# Designing a minibinder against CbiX

A tryptophan on a short helix is the landmark of this site on CbiX, a cobalamin biosynthesis protein from a Betaproteobacteria bacterium. Around it lie polar loops and nonpolar helical surfaces. All structures and outcomes here are model predictions, unverified by experiment.

Target sequence: MNSSKALQDHQRPAIVLLAHGSKNTAWREPFDRFIADLQTDPELPVIRLAFIEHCEPLLEDVLEVLFTQKCQTIHIQPLLISGGFHLEVDVPTRLQHWRESHPEIDISLDKVLLEHALMRQAIRTIVKQQ

Starting binder, 81 residues: MSKKEKFREARELIKFMGKAFQIIGASKDFIFIVALDILVGFEGEDAADKFMEEFNPENFDNMSSEELLEKIEEILEKMES

Backbone model:
Amino acid sequence: MNSSKALQDHQRPAIVLLAHGSKNTAWREPFDRFIADLQTDPELPVIRLAFIEHCEPLLEDVLEVLFTQKCQTIHIQPLLISGGFHLEVDVPTRLQHWRESHPEIDISLDKVLLEHALMRQAIRTIVKQQ
Amino acid sequence: MSKKEKFREARELIKFMGKAFQIIGASKDFIFIVALDILVGFEGEDAADKFMEEFNPENFDNMSSEELLEKIEEILEKMES
Repeated sequence: MNSSKALQDHQRPAIVLLAHGSKNTAWREPFDRFIADLQTDPELPVIRLAFIEHCEPLLEDVLEVLFTQKCQTIHIQPLLISGGFHLEVDVPTRLQHWRESHPEIDISLDKVLLEHALMRQAIRTIVKQQ
Repeated sequence: MSKKEKFREARELIKFMGKAFQIIGASKDFIFIVALDILVGFEGEDAADKFMEEFNPENFDNMSSEELLEKIEEILEKMES
């Protein structure tokens, strides 16, 4: 990432992709490749990867970096098919705690992948082909 | 639900969701990420790690999305037995 792009990104919403982590040291490799591929699109904002647990960087680590970079708006997109405990309780609780220490930052947590309209449309297409 | 039935359900969901993401043009890496997520949810981190160990990354860049889905199913079938 060049320094010019990084400077401009503090004026745009920062995007965080949030995934499950693993203790496997190779775990993040496919996520890193996915992020790198997304970053080849100049129309996309700068995107950062964060993990819920077990693997660095954790969600709060990424949020703190974005705060020190003076980002004012952060949008978190889970890379999860469904939510479960992490998206119903764990992550919202951690975000509420973080917000209390950083009230000036606007943070949003998006819905899981299955809840997005484009994914639902793909599912309909597969079902219709049956 | 038995452990064998649960693993088979994970296989079927991975196949279904992988096809869905292929249809909307998702990258191979994203399709792979979805498979890992489903395995973690159904079988835990150890199963997902075993899946990653069985996957030979050397050919990944040259695979089509269809070939990737076939390889994923092949590995999962072996793991089920």

Each round edits the template, the best binder so far, and is compared with it.

## Round 1

Q: Binder Phe16 touches target Ile123 and Ile126, Phe21 touches target Ile81 and Met119, and Met52 touches target Trp27. How would you describe the impact on binding of phenylalanine 16 to tyrosine, phenylalanine 21 to tyrosine and methionine 52 to alanine?

A: Strongly negative, the model predicts. It finds no reliable pose. An added hydroxyl may suit the nonpolar surroundings poorly, and alanine has little reach, but the effects cannot be separated.

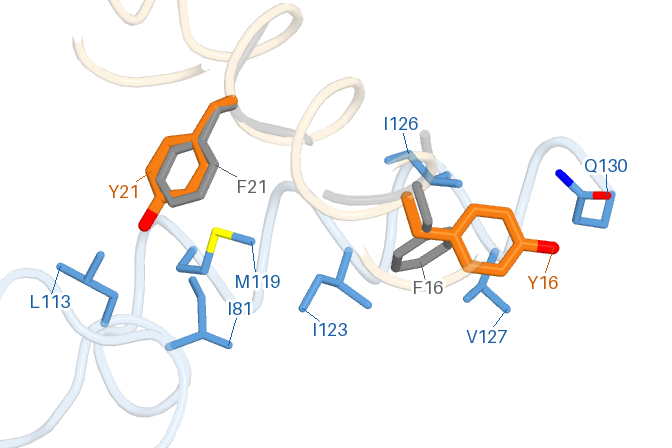
The tyrosine edits at 21 and 16 near target Ile81, Met119, Ile123 and Ile126, with old side chains gray, new ones orange and target residues blue. Throughout, dashed lines are the polar contacts of just the one model drawn; the text follows the consensus of the predictions, so the two can differ.

## Round 2

Q: Binder Phe21 rests on target Ile81 and Met119, while Asp49 hydrogen-bonds to target Ser22 and Asn24. True or false: phenylalanine 21 to serine with aspartate 49 to glutamate strengthens binding.

A: True; predicted binding improves greatly, and this becomes the template. Ser21 only grazes target Met119, which binder Phe30 now reaches. Glu49 keeps the Ser22 bond and lies against target Ser22, Asn24 and Trp27. Its extra length may help, as may losing a bulky ring at 21.

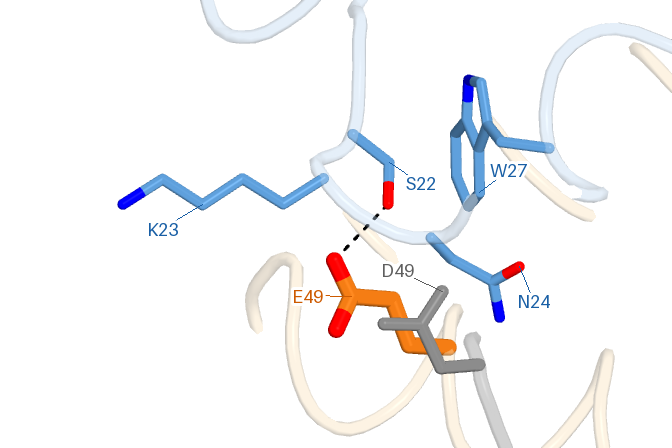
Aspartate 49 to glutamate beside target Ser22, Asn24 and Trp27.

## Round 3

Q: Binder Phe32 touches target Pro30, Ile33 sits among target Pro30, Phe31 and Phe34, and Glu53 brushes target Asn24. Does the variant with phenylalanine 32 to tyrosine, isoleucine 33 to asparagine and glutamate 53 to serine improve binding?

A: No, a large predicted regression, with no trustworthy pose. A polar amide amid nonpolar rings makes Asn33 a plausible cause, though it is not tested alone.

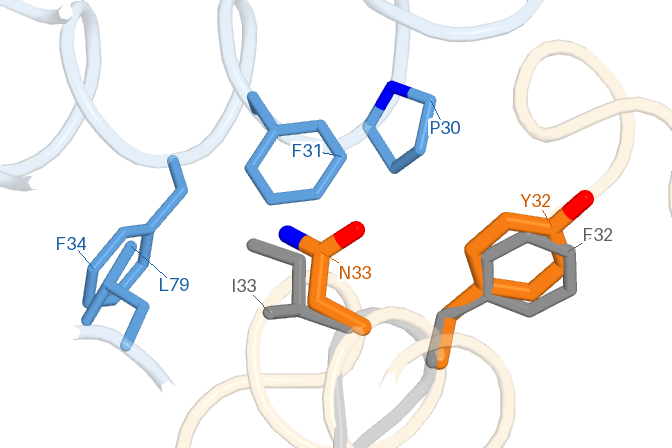
Asn33 and Tyr32 laid onto the template's pose, near target Pro30, Phe31 and Phe34.

## Round 4

Q: Binder Phe7 and Gly41 have no lasting target contact. Glu45 hydrogen-bonds to target His54 but lies near target Glu53. How do phenylalanine 7 to tyrosine, glycine 41 to asparagine and glutamate 45 to leucine affect binding?

A: Positively, the model suggests, and all three enter the template. Leu45 settles against target Ser22 and Trp27, Asn41 grazes target Ser82, and Tyr7 makes no steady contact. Trading charge repulsion for nonpolar packing may explain the gain.

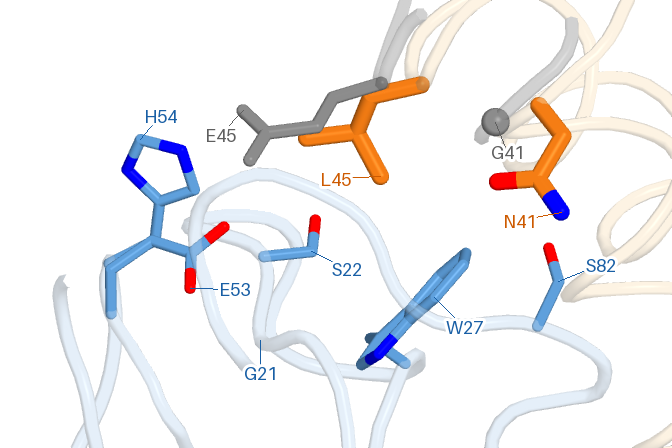
Glutamate 45 to leucine and glycine 41 to asparagine, with target Ser22, Trp27, Glu53, His54 and Ser82.

## Round 5

Q: Binder Ile33 contacts target Pro30, Phe31 and Phe34, and Val40 contacts target Trp27. True or false: isoleucine 33 to lysine with valine 40 to isoleucine strengthens binding.

A: False; predicted binding gets far weaker, and no dependable pose emerges. Burying a charge at 33 is probably costly, echoing round 3, although Ile40 could also crowd the tryptophan.

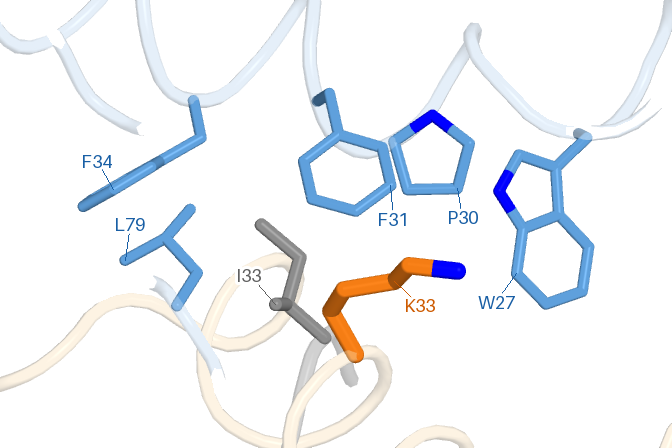
Isoleucine 33 to lysine among target Pro30, Phe31 and Phe34.

## Round 6

Q: Binder Lys19 touches target Ile126, Leu36 touches target Phe31, and Leu45 touches target Ser22 and Trp27. Does the variant with lysine 19 to methionine, leucine 36 to arginine and leucine 45 to arginine improve binding?

A: No, a large computed regression. Met19 keeps its contact, Arg36 hydrogen-bonds to the target's Trp27 backbone, and Arg45 bonds to target Gly21 and His54 and forms a salt bridge with target Glu53. These contacts do not explain the loss; perhaps stripping water from two arginines costs more than they return.

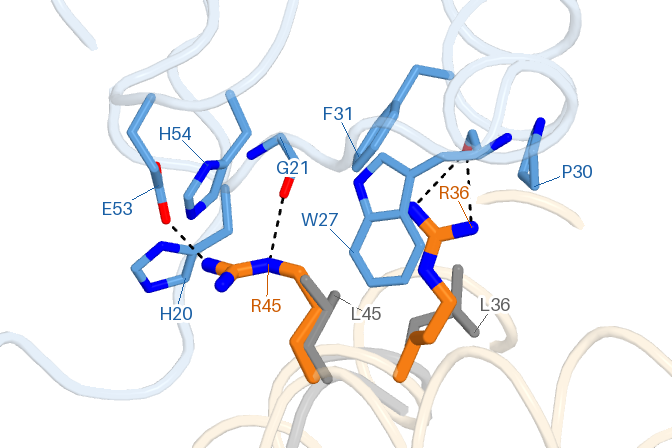
Leucines 45 and 36 to arginine, near target Gly21, Trp27, Phe31, Glu53 and His54.

## Round 7

Q: Binder Ile24 rests on target Leu118. How would you describe the impact of isoleucine 24 to leucine on binding?

A: Negligible, according to the prediction, so the template stays. Leu24 also reaches target Met119 and Ala122, but the two similarly sized nonpolar residues appear to serve equally well.

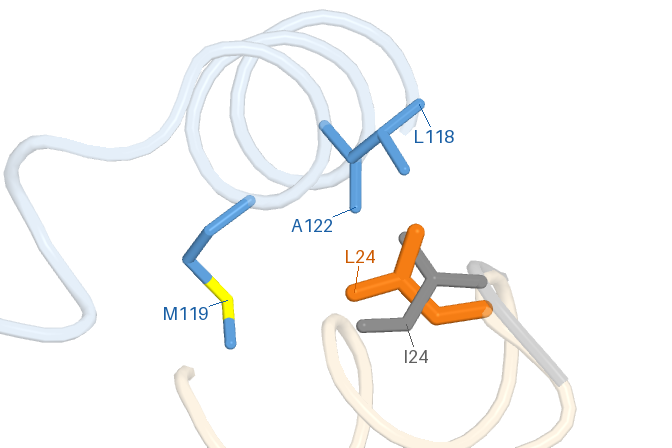
Isoleucine 24 to leucine beside target Leu118, Met119 and Ala122.

## Round 8

Q: Binder Pro57 skims target Glu29 and Arg33, and Asp61 forms a salt bridge with that arginine. True or false: proline 57 to glutamate with aspartate 61 to tryptophan strengthens binding.

A: False; modelled binding is essentially unchanged. Glu57 takes over the salt bridge but approaches the like charge of target Glu29, while Trp61 leans on target Arg33. Gains and losses may cancel.

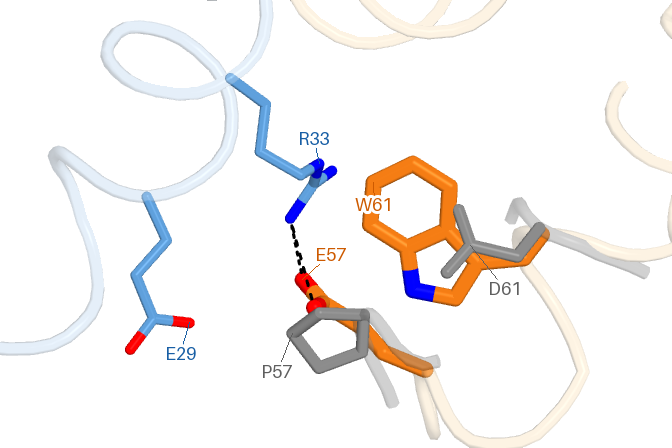
Proline 57 to glutamate and aspartate 61 to tryptophan, with target Glu29 and Arg33.

## Round 9

Q: Binder Ala20 lightly touches target Met119, Ala122, Ile123 and Ile126. Phe30 contacts target Phe34, Leu113 and Met119, and Ala48 contacts target Trp27. Does the variant with alanine 20 to glycine, phenylalanine 30 to lysine and alanine 48 to glutamate improve binding?

A: No, a large predicted regression, without a credible pose. Two charges replace nonpolar contacts and glycine tends to loosen helices, so any of the three could contribute.

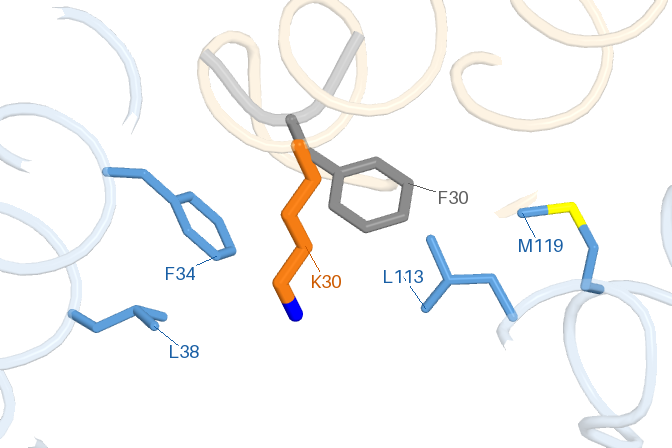
Phenylalanine 30 to lysine laid onto the template's pose, near target Phe34, Leu113 and Met119.

## Round 10

Q: Binder Asn56, in a loop, has no steady target contact. What impact does asparagine 56 to leucine have on binding?

A: A negligible one is predicted. Leu56 makes no steady contact either, so its nonpolar surface presumably has nothing to act on.

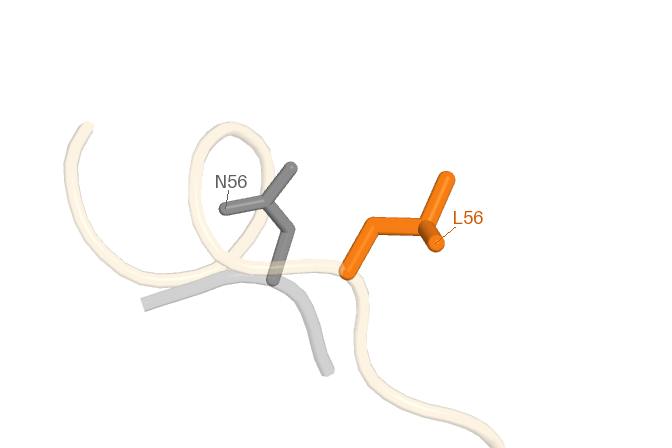
Asparagine 56 to leucine, with no target residue close enough to draw.

## Round 11

Q: Binder Ser27, also in a loop, brushes target Phe34. True or false: serine 27 to aspartate strengthens binding.

A: False; computed binding is essentially unchanged. Asp27 sits more fully against target Phe34 but near target Asp37, whose like charge may offset any benefit.

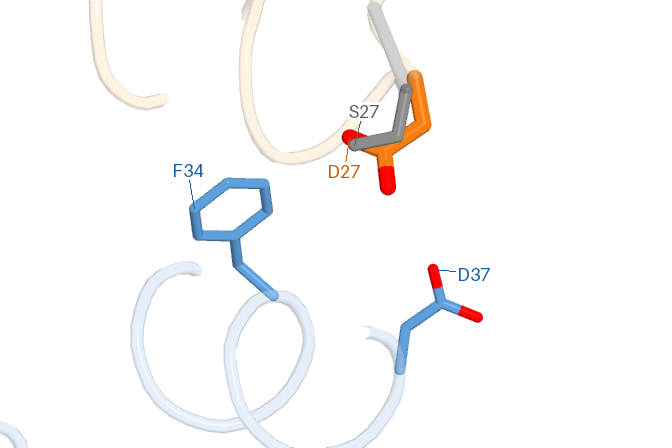
Serine 27 to aspartate beside target Phe34 and Asp37.

## Round 12

Q: Binder Met52 touches target Trp27 and Pro30. Does the methionine 52 to valine variant improve binding?

A: No; predicted binding is neither better nor worse. Val52 keeps target Trp27 and swaps Pro30 for Ala26, suggesting that methionine's length is dispensable.

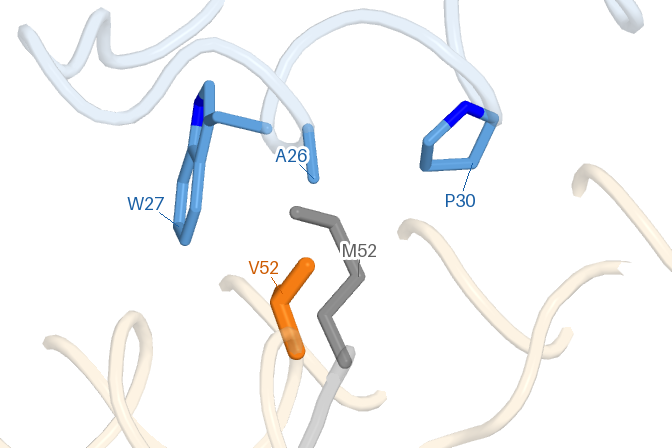
Methionine 52 to valine near target Ala26, Trp27 and Pro30.

## Round 13

Q: Binder Ala20 grazes target Met119, Ala122, Ile123 and Ile126, while Met52 touches target Trp27 and Pro30. How do alanine 20 to valine and methionine 52 to asparagine affect binding?

A: Negligibly, in the model. Val20 presses on those same residues, but binder Met17 loses target Met119 and Ile123, so packing may simply be redistributed. Asn52 keeps target Pro30 and hydrogen-bonds to the target's Ala26 backbone.

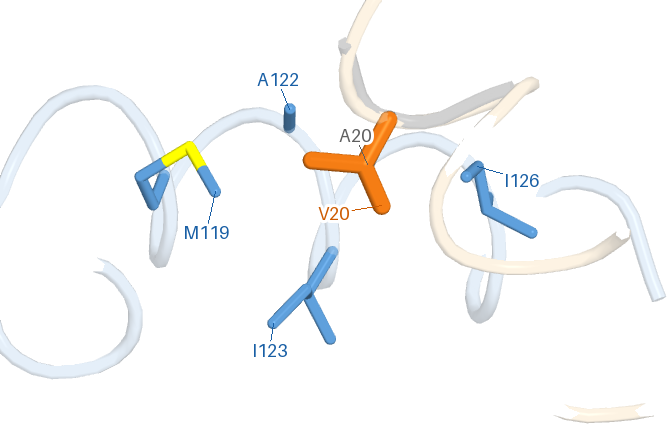
Alanine 20 to valine facing target Met119, Ala122, Ile123 and Ile126.

## Round 14

Q: Binder Phe30 contacts target Phe34, Leu113 and Met119, and Phe32 contacts target Pro30. True or false: phenylalanine 30 to glutamine with phenylalanine 32 to methionine strengthens binding.

A: False; predicted binding gets weaker. Gln30 retains only target Phe34, and Met32 scarcely reaches target Pro30. Lost nonpolar packing at either position is a likely cause.

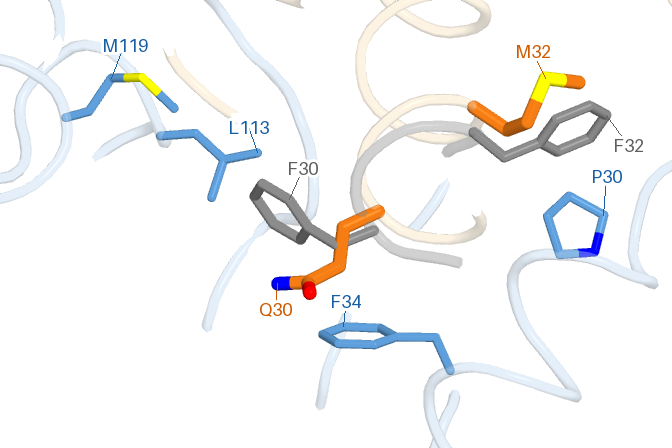
Phenylalanine 30 to glutamine and phenylalanine 32 to methionine, with target Pro30, Phe34, Leu113 and Met119.

## Round 15

Q: Binder Ala20 skims the target helix around Ala122, Ile24 touches target Leu118, and Phe30 touches target Phe34, Leu113 and Met119. Does the variant with alanine 20 to glycine, isoleucine 24 to tyrosine and phenylalanine 30 to glutamate improve binding?

A: No, a large modelled regression, with no convincing pose. Every polar or charged replacement at 30 accompanies a loss, which suggests a need for nonpolar bulk, though Gly20 and Tyr24 may share the blame.

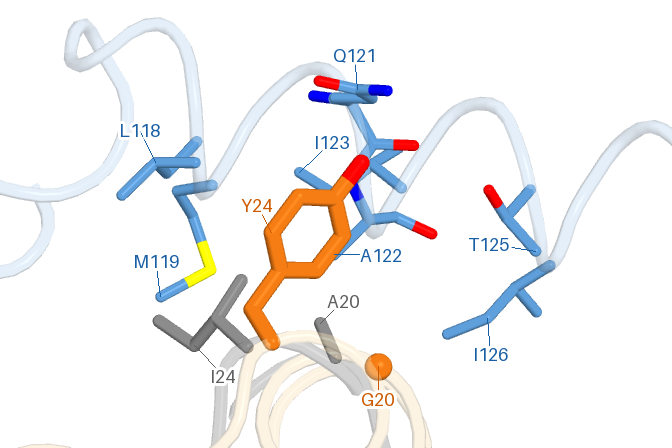
Tyr24 and Gly20 laid onto the template's pose, near target Leu118, Met119, Ala122 and Ile126.

## Round 16

Q: Binder Phe32 rests on target Pro30. How would you describe the impact of phenylalanine 32 to leucine on binding?

A: Positive, the model predicts, making this the template. Leu32 keeps target Pro30, which binder Asp29 now touches too. Binder Asn41 and Glu53 gain hydrogen bonds to target Ser82 and Asn24, respectively. The compact side chain may let the binder seat better.

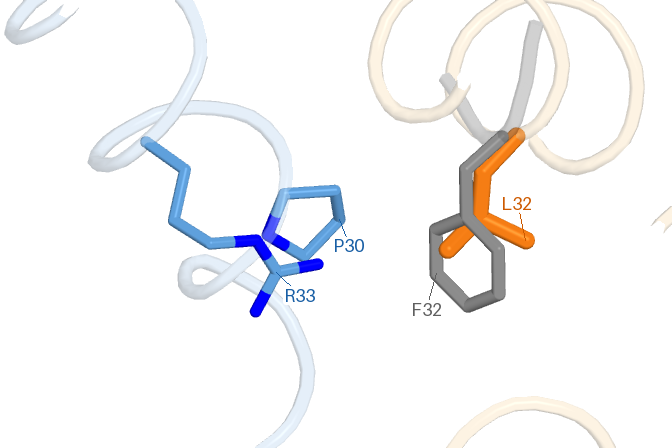
Phenylalanine 32 to leucine beside target Pro30 and Arg33.

## Round 17

Q: Binder Glu49 hydrogen-bonds to target Ser22 and lies against target Asn24 and Trp27, while Met52 touches target Pro30. True or false: glutamate 49 to arginine with methionine 52 to threonine strengthens binding.

A: False; predicted binding gets far weaker. Arg49 keeps only target Asn24, Thr52 shifts to target Trp27, and the hydrogen bonds from binder Asn41 and Glu53 vanish. Since 52 tolerates valine and asparagine, the charge reversal at 49 is the likelier cause.

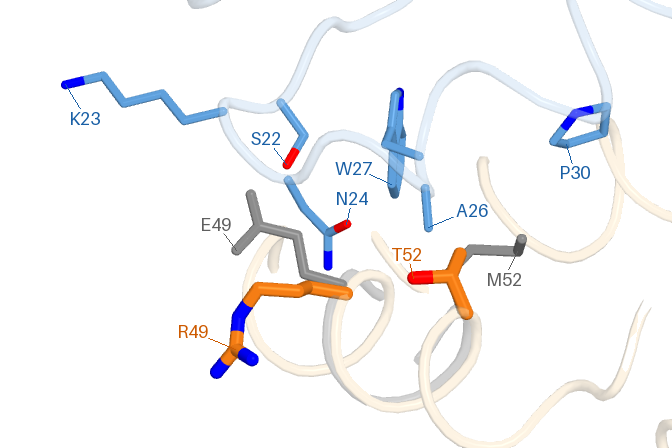
Glutamate 49 to arginine and methionine 52 to threonine, near target Ser22, Asn24, Trp27 and Pro30.

## Round 18

Q: Binder Phe16 touches target Ile123 and Ile126, and Ser27 brushes target Phe34. Does the variant with phenylalanine 16 to tyrosine and serine 27 to proline improve binding?

A: No; computed binding is neither better nor worse. Tyr16 keeps only target Ile126, and Pro27 rests on target Phe34. Tyr16 seems tolerated, pointing to the other edits as the trouble in round 1.

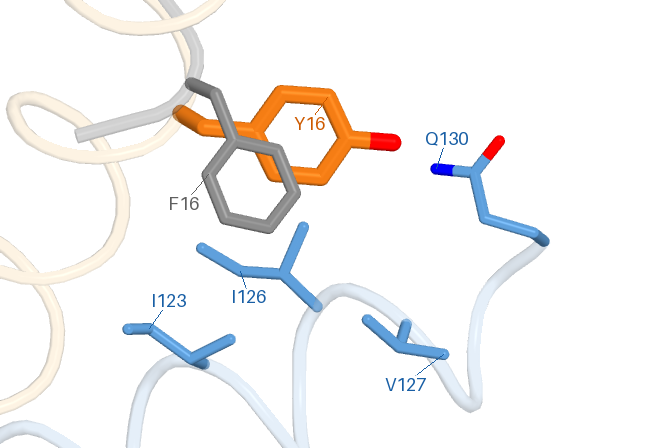
Phenylalanine 16 to tyrosine near target Ile123 and Ile126.

## The overall best design

The round 16 design is the best, carrying Tyr7, Ser21, Leu32, Asn41, Leu45 and Glu49. It is predicted to bind far better than the start, with a confidently modelled interface.

Final sequence: MSKKEKYREARELIKFMGKASQIIGASKDFILIVALDILVNFEGLDAAEKFMEEFNPENFDNMSSEELLEKIEEILEKMES

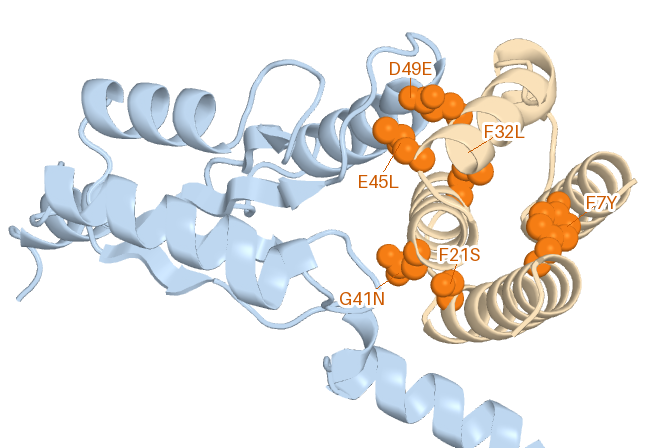
The final complex, with the target pale blue, the binder pale orange and side chains that differ from the start as orange spheres.

## What this target wants

The predictions favor a nonpolar center: binder Phe30 and Ile33 against the target patch containing Phe31, Phe34 and Leu113, with leucine preferred over phenylalanine at 32 beside target Pro30. They also favor surrounding target Trp27 with binder Leu36, Val40, Leu45 and Ala48. Binder Phe16, Met17, Ile23 and Ile24 cover the target helix from Leu118 to Ile126, and the best design has a small residue at 21.

In the model, polar groups serve the loops and edges. Binder Glu49 bonds to target Ser22, Glu53 to target Asn24, Asn41 to target Ser82 and Asp37 to the target's Ile81 backbone, while binder Asp29 pairs with target Arg33. Binder positions 27, 52 and 56 appear permissive.

The predictions argue against polar or charged residues at binder positions 30 and 33, arginine at 36, 45 or 49, and glycine at 20, although each is tried only alongside other edits. Extra contacts alone do not ensure better predicted binding.